# Reading the interface between a minibinder and a molybdopterin oxidoreductase

We start with a 75-residue minibinder of helices, strands and loops, which has no reliably predicted position on its target, a bacterial molybdopterin oxidoreductase. The target sequence shown may be just one domain of that protein.

Target sequence: MEREFVCIICPNGCRIRVEYEGTNIKNITGDECPKGKDYVKNEIINPLRVFTGSVLVEKGDFSLVSVKTPVPIPKEYLKKIGEMTRRIKVEAPIEIGQVIASNLLDNNIDLIATRKVNIINK

Starting binder sequence: GLDDLPFYLFVTAPPGSDNERAAEELPPMLTDELDRAIRRGDYRRGLRRMARIARDFIREARARGIEVEAELLDQ

Computed backbone of the complex, before any changes:
Amino acid sequence: MEREFVCIICPNGCRIRVEYEGTNIKNITGDECPKGKDYVKNEIINPLRVFTGSVLVEKGDFSLVSVKTPVPIPKEYLKKIGEMTRRIKVEAPIEIGQVIASNLLDNNIDLIATRKVNIINK
Amino acid sequence: GLDDLPFYLFVTAPPGSDNERAAEELPPMLTDELDRAIRRGDYRRGLRRMARIARDFIREARARGIEVEAELLDQ
């Protein structure tokens, strides 16, 4: 299997060709620096992403709070985490950085709030 | 109030990419849009607007050669 990447690590934008089988990299050509090679390896072997999304808030001045994973997680988990966020609810008040959910999928995956939500005034 | 969200949405980009910060900033903006729509009783219109914003973000990132993920109401 062969794939071509445009390296995004530096302004040079090198075209890197990779021969691989599953996650087994056989050959890399066209790289200009070690960082470009590492970028391509990570995208083939274990692509990581920061999950971002929204969850419901009860008793808040807003009905939703934005959330993210504190660190990148395997890309393959994004959909399952997204589906789980539909059923998560938290009560206000919410502070930035507050853990909204923890150890999702039994993989040490947490979600933290990226916005403050105050208790709704009555 | 809603018992469950009728949707999920995530927007994300590769670590270290130019779009990583933009991908992290987008969910607060979309959450505000949806919250306003929910308060007006018109969340379906809000979801369509959010979907358009997400699609525009994906198109812009792809034009720059950056692989991003976004998903809305995938059942």

Every structure here is modelled, and every effect on binding is a computed judgment of the interface, with nothing measured. Each design is made from the reference, meaning the best design so far, and compared with it. Mutations are always in the binder.

## The binder's loops, strands and first helix

Q: Can you tell me whether L9Q with T31K affects how the binder binds the target?

A: It seems to: predicted binding weakens, and neither mutation is kept. A loop leucine becomes polar, and a small threonine in the first helix becomes a long, positive lysine. Neither version settles on the target, so contacts cannot tell us which mutation matters.

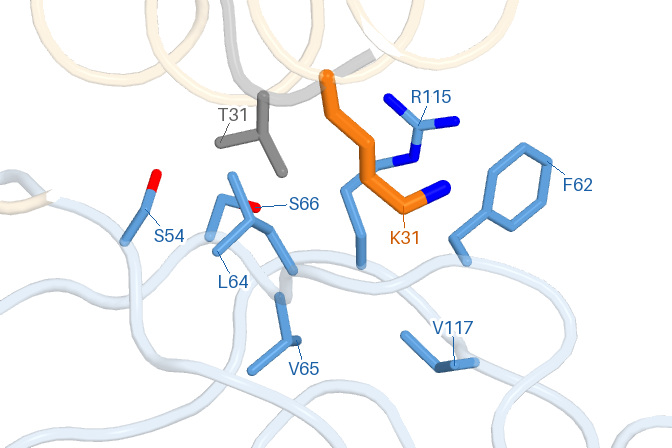
T31K near target S54, L64, S66 and R115, with the old side chain gray, the new one orange and target residues blue. In every panel, a dashed line is a polar contact in that particular model; the text follows the consensus of the predictions, so the two can differ.

Q: What does A13K do to binding?

A: Nothing notable; predicted binding holds steady, and the reference stays. This first-strand position gains length and a positive charge, but the binder's placement is uncertain with either residue.

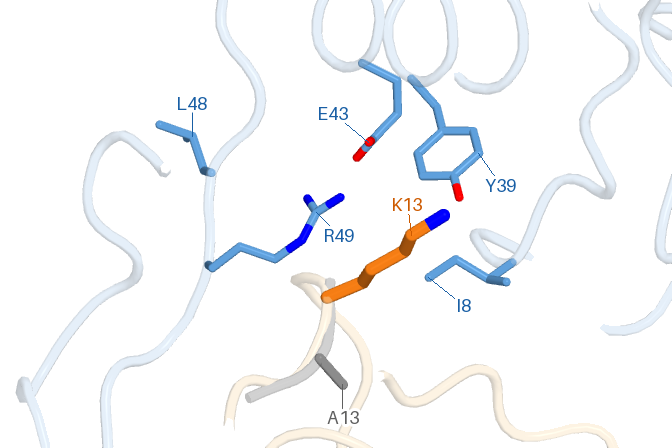
A13K with target I8, Y39, E43, L48 and R49.

Q: What is your best estimate: does F10Y with E24R strengthen, weaken or preserve binding?

A: It preserves binding, by this estimate. The first strand's aromatic ring gains a hydroxyl, and a charge in the first helix turns from negative to positive. There are no dependable contacts to compare, and the pair is left behind.

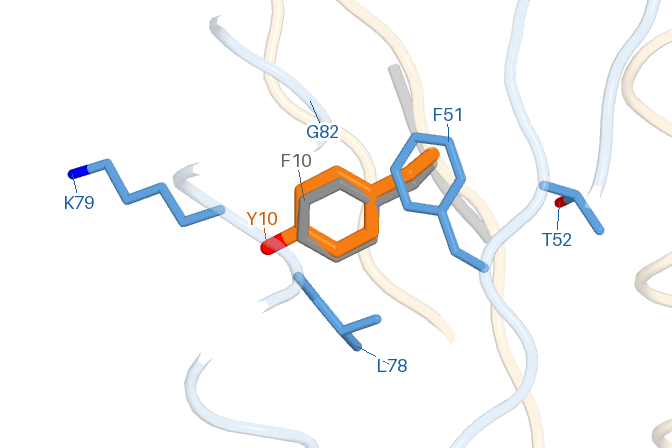
F10Y with target F51, L78, K79 and G82.

Q: Is L5Y with E67N a neutral change as far as binding goes?

A: Yes, it is predicted to be neutral. Both mutations are in loops. Unlike the reference, this design can be placed: binder Y5 lies against target S54, L64 and R86, while binder N67 finds no consistent partner. A broad ring can cover such side chains, but a definite placement need not mean better predicted binding, and the reference stays.

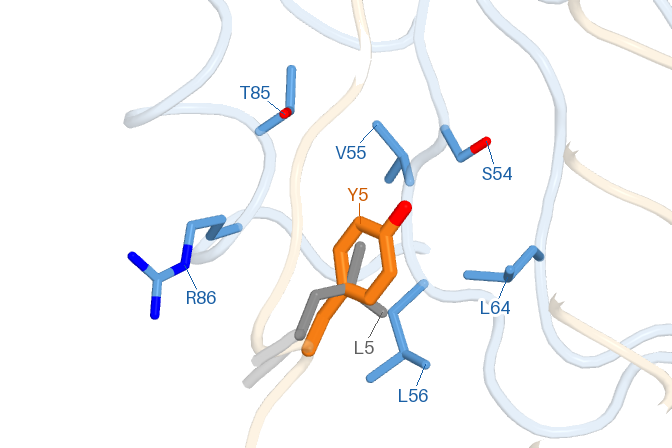
L5Y with target S54, L56, L64 and R86.

Q: Does the binder bind the target better with F10L and E71R?

A: No, predicted binding is about the same. The first strand loses a ring while staying hydrophobic, and the second strand has a charge reversed. The binder's position remains unresolved, and we keep neither mutation.

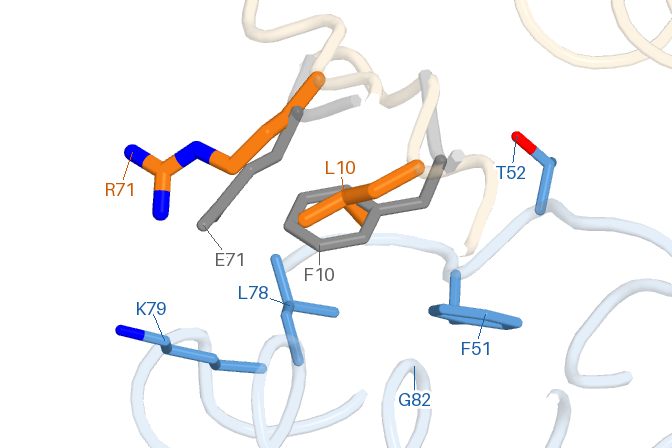
F10L and E71R, with target F51, L78 and K79 drawn.

Q: Is the design with L2M, Y8F and E71A predicted to strengthen or weaken binding?

A: Neither; predicted binding stays about the same. The loop mutations are conservative, keeping position 2 nonpolar and position 8 aromatic, while E71A removes a charge from the second strand. No clear interface emerges, and the reference stands.

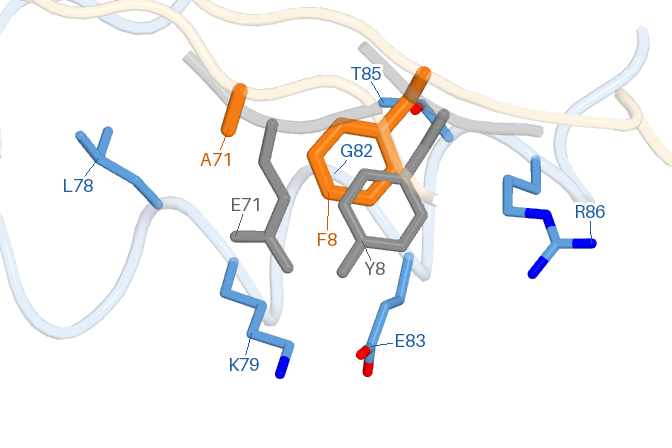
Y8F and E71A, with target K79, G82, E83 and R86 drawn.

Q: Do L5I and D74F affect how the binder binds?

A: They don't appear to in the prediction. One loop swaps leucine for its isomer, and another trades an acid for an aromatic ring. The added hydrophobic surface has no identifiable partner, and both mutations are dropped.

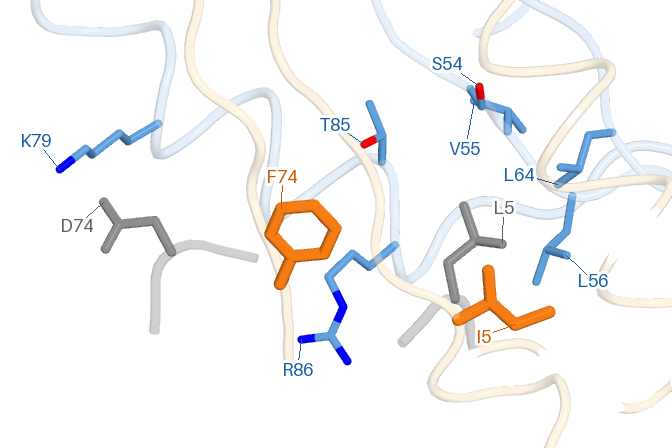
L5I and D74F, with target L56, L64, K79 and R86 drawn.

Q: What do L9M, F10M and E71D do to binding?

A: Very little; computed binding is about level with the reference, which stays. Flexible methionines now sit where the loop enters the first strand, and the second strand's acid is shorter. Where the binder docks is still an open question.

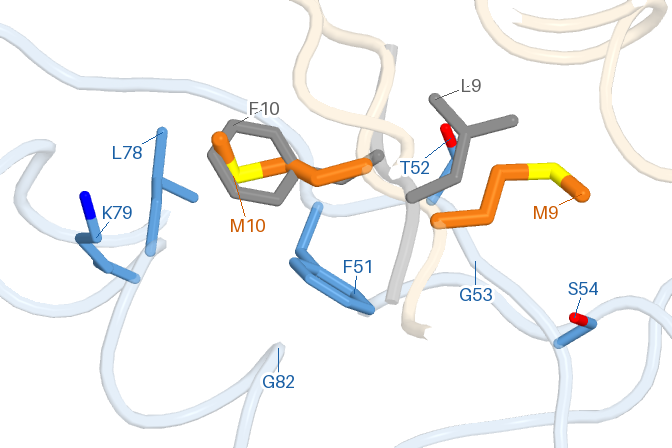
F10M and L9M with target F51, T52, G53 and L78.

Q: Would you estimate that L9N with T12V strengthens, weakens or preserves binding?

A: It preserves binding, by this estimate, and is not carried forward. Loop position 9 becomes polar, while strand position 12 exchanges a hydroxyl for a methyl group. With no trustworthy placement, we learn little about what either position prefers.

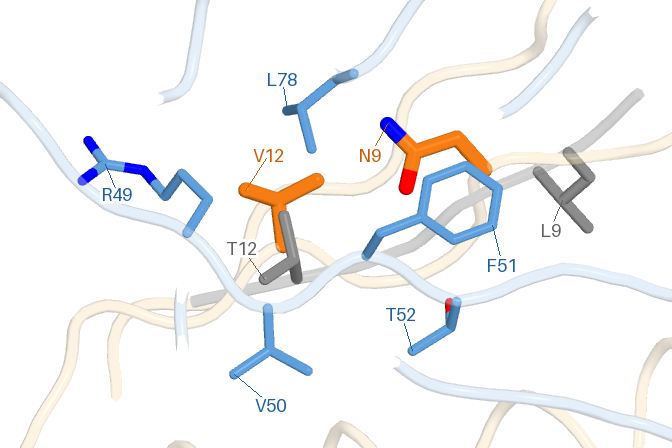
T12V and L9N with target R49, V50, F51 and L78.

## Binder position 35, the first strand and the C-terminal loops

Q: Is the combination of F10I, V11I and D35R neutral for binding?

A: No, it is predicted to be detrimental, so the reference stays. The first strand gains neighboring isoleucines, and helix position 35 reverses its charge. Neither design docks reliably, leaving the loss unexplained by contacts.

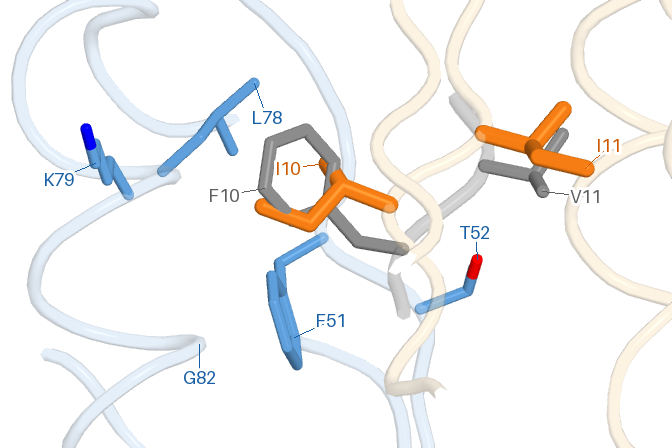
F10I and V11I with target F51, T52, L78 and G82.

Q: Does the binder bind better with D35L and D74N?

A: No, predicted binding is worse, and we discard the pair. Each mutation removes a negative charge, one from the first helix and one from the C-terminal loop. Charge might matter, but without a settled interface that is only a guess.

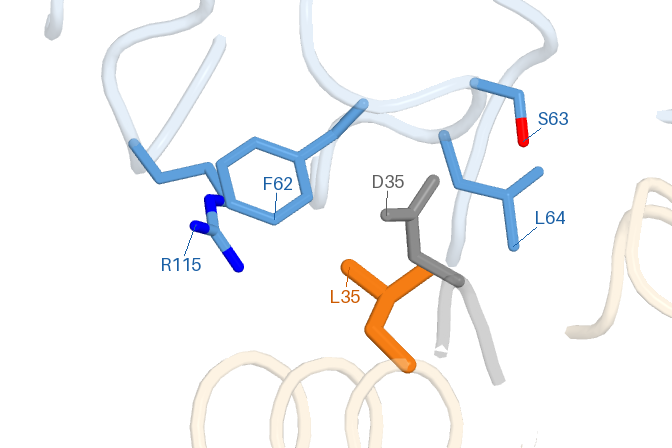
D35L with target F62, S63, L64 and R115.

Q: Are F10I, E67D and D74N together predicted to strengthen or weaken binding?

A: Neither; predicted binding is much the same, and the reference remains. E67D shortens a loop acid, and the placement stays uncertain. Notice that F10I and D74N each appear in one of the two preceding designs. That casts some suspicion on the mutations at position 35, though neither is tested alone.

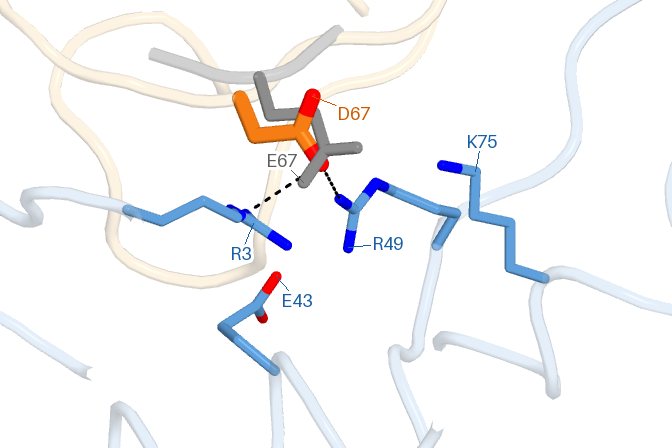
E67D with target R3, E43, R49 and K75.

Q: Can you tell me whether D35W affects binding?

A: It doesn't appear to, as modelled, and it is not kept. A bulky aromatic replaces the helix aspartate, again without a dependable placement. Losing this acid therefore does not always carry a penalty, which tempers our guess about charge.

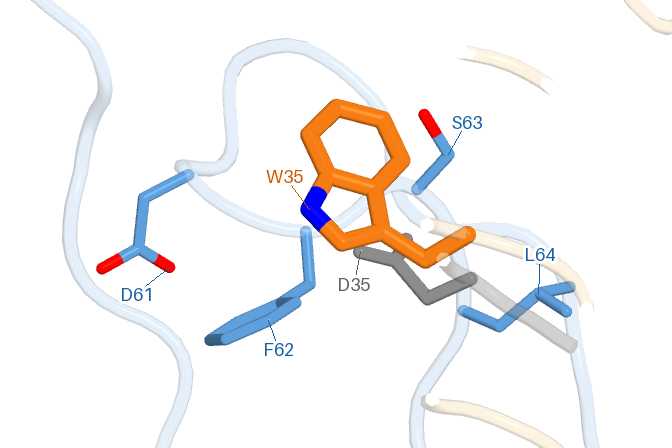
D35W with target D61, F62, S63 and L64.

## The binder's N-terminal loop and first strand

Q: What do D4E and Y8Q do to binding?

A: They strengthen predicted binding by a large margin, and this design becomes the reference. The previously unplaced binder now has a defined site, with its N-terminal loop against a target helix. Binder E4 forms a salt bridge with target R86 and rests against R87. Binder Q8 hydrogen-bonds to target T85 and the backbone of S54, and leans on R86.

Glutamate reaches one carbon farther than aspartate, which may help it meet the arginine. Glutamine is slimmer than tyrosine, with a flexible amide that both donates and accepts hydrogen bonds. Both explanations are plausible, but the gain belongs to the pair.

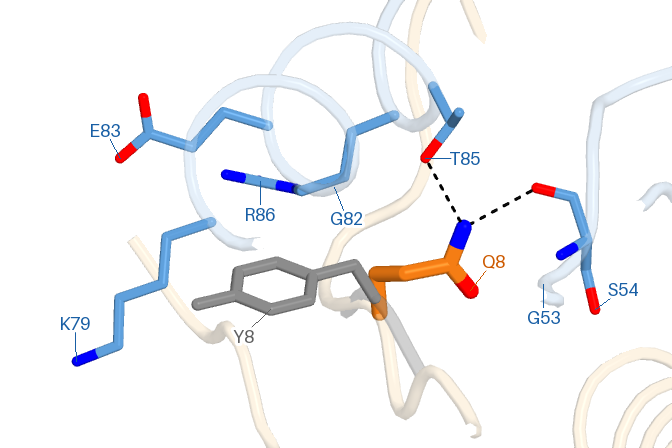
Y8Q with target S54, G82, E83, T85 and R86.

Q: By your best estimate, does F10V with P14L strengthen, weaken or preserve binding?

A: It weakens binding, by this estimate, and the reference stays. Binder F10 spans target F51, L78 and G82, whereas valine reaches only F51. In the following loop, binder L14 keeps the proline's contact with target R49 and adds I8 and Y39. Elsewhere, binder Q8 gains contact with target G53, and binder L73 loses target E83.

Perhaps uncovering the hydrophobic patch costs more than the new contacts return, although losing proline's stiffness could also contribute.

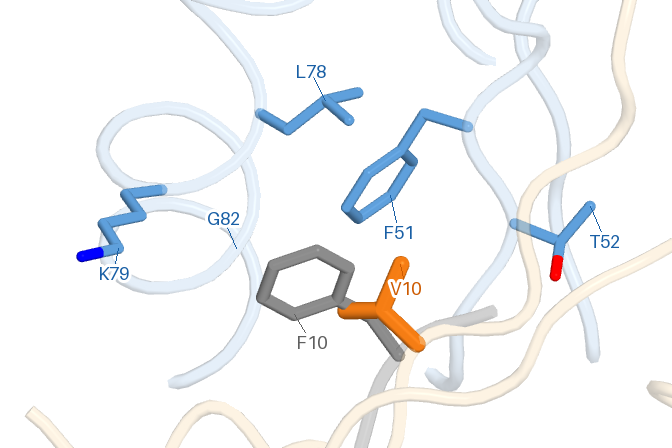
F10V with target F51, L78 and G82.

Q: Are Q8S, T12G and E24Y together a neutral change?

A: No, they are predicted to be detrimental, and none is kept. Binder S8 still touches target R86, but its hydrogen bonds go to the backbone of target G82 and E83 in place of S54 and T85. Binder T12 sits against target L78, while glycine only grazes R49, V50 and L78. In the helix, binder Y24 keeps contact with target K68 but replaces a salt bridge with a hydrogen bond.

Binder P15 also loses target L48, and a new salt bridge from binder E69 to target K75 does not rescue the design. Poorer strand packing and the lost charge pair are reasonable suspects, but we cannot separate the three mutations.

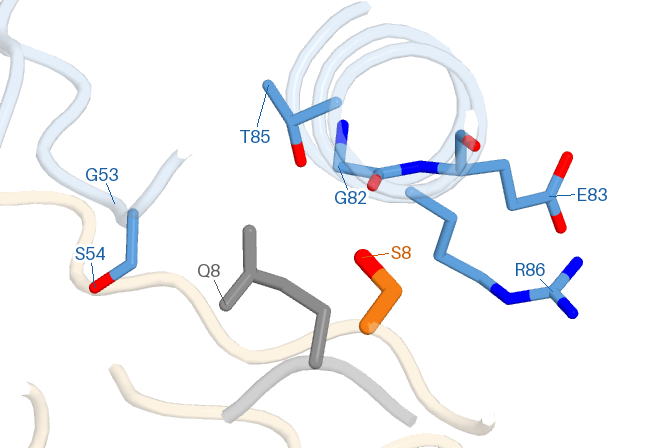
Q8S with target S54, G82, E83, T85 and R86.

## The binder's first helix and neighboring contacts

Q: Does the binder bind the target better with P28D?

A: Yes, predicted binding is better, and P28D joins D4E and Y8Q in the reference. The binder's proline simply rests against target S66, whereas aspartate hydrogen-bonds to it. This single mutation earns the credit. A carboxylate suits a serine hydroxyl, which may explain the gain, and replacing proline also restores a backbone NH that may steady the helix.

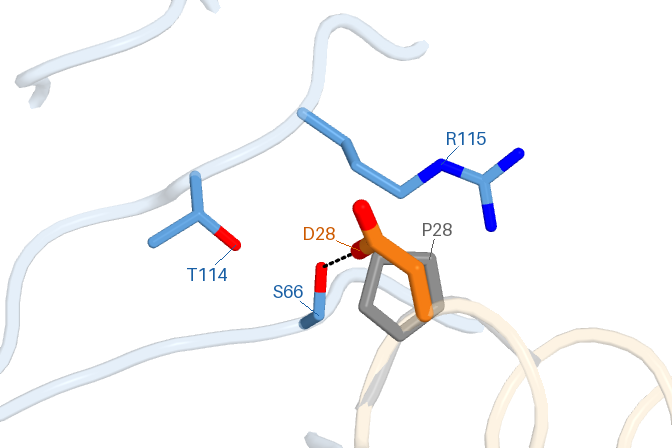
P28D with target S66, T114 and R115.

Q: Is the F7Y design predicted to strengthen or weaken binding?

A: Neither; predicted binding stays about the same, so F7 remains. Either ring at this loop position only brushes target R86, and the added hydroxyl seems to have little to do. Binder Q8 picks up a contact with target G53, to no notable effect.

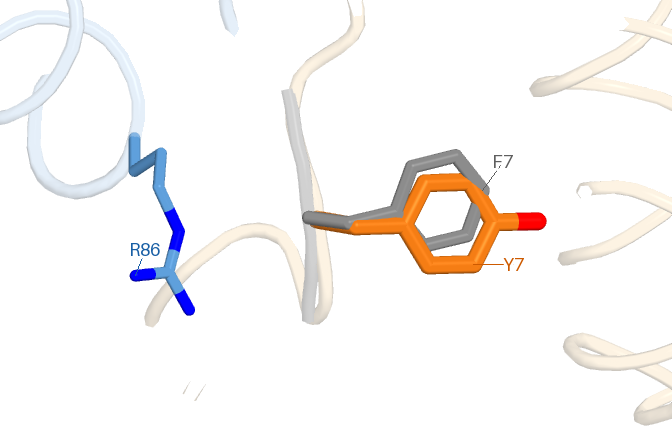
F7Y with target R86.

Q: Can you tell me whether F10Y, P27N and L73P affect binding?

A: They seem to: predicted binding improves, and all three enter the reference. Binder Y10 covers target F51, L78 and G82, just as phenylalanine does. In the helix, binder N27 keeps the proline's contact with target T52 and also reaches G53, hydrogen-bonding to its backbone. Binder loop position 73 gives up target G82 and E83 and has no steady partner as proline.

The N-terminal contacts shift too. Binder E4 adds packing against target R86 and a salt bridge with R87. Binder Q8 meets target G82 but loses its hydrogen bonds to S54 and T85, and the backbone of binder P6 loses its bond to target R86. The new bond from binder N27 is an appealing explanation, but no design isolates it.

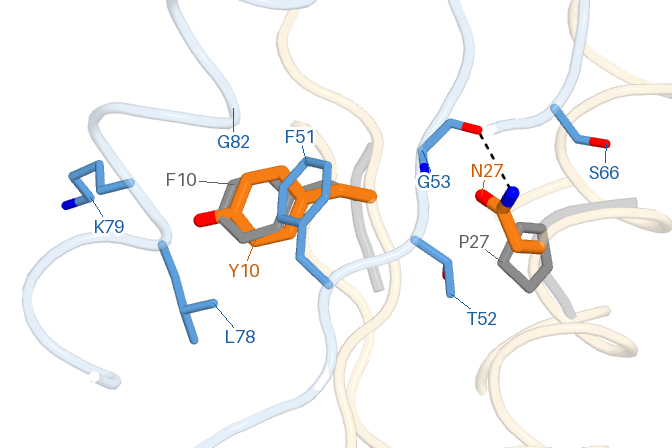
F10Y and P27N with target F51, T52, G53, L78 and G82.

## The whole interface

The best design overall carries D4E, Y8Q, F10Y, P27N, P28D and L73P. Its predicted binding is far better than the starting design's, and its interface is modelled with confidence.

Final binder sequence: GLDELPFQLYVTAPPGSDNERAAEELNDMLTDELDRAIRRGDYRRGLRRMARIARDFIREARARGIEVEAELPDQ

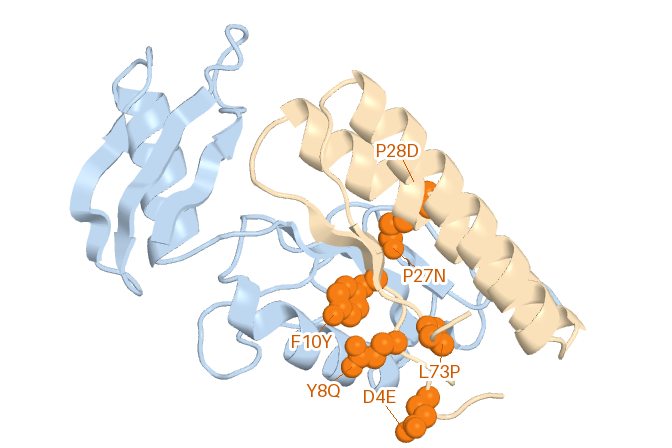
The final complex, with the target pale blue, the binder pale orange and side chains that differ from the start as orange spheres.

So what does this target want from a binder? In the N-terminal loop, the predictions favor acids facing the target's basic residues: binder E4 pairs with target R86 and R87, and binder D3 with target K89. Binder L2 and L5 cover target L56. At position 8 the predictions favor glutamine, introduced together with E4, which ends up hydrogen-bonding to target E83 and the backbone of K79.

Along the first strand, binder V11 and A13 pair backbone to backbone with target T52 and V50. The favored side chains are an aromatic ring at binder position 10 and threonine at 12, both lying against target F51 and L78.

Along the first helix, the predictions favor acidic and polar partners. Binder E24 pairs with target K68, binder N27 bonds to the backbone of target G53, and binder D28 bonds to target S66 while joining binder D32 in salt bridges to target R115. Binder T31 and D35 hydrogen-bond to target S54 and S63 respectively, and the nonpolar binder L34 and I38 cover target L64. Many of these roles are read from the final model alone.

The predictions lean against shrinking binder positions 8, 10 and 12, giving up the acid at 24, or placing a positive charge at 31 or 35, though each warning comes from combined mutations. The cleanest comparison is at binder position 28, where they favor a hydrogen-bonding aspartate over proline.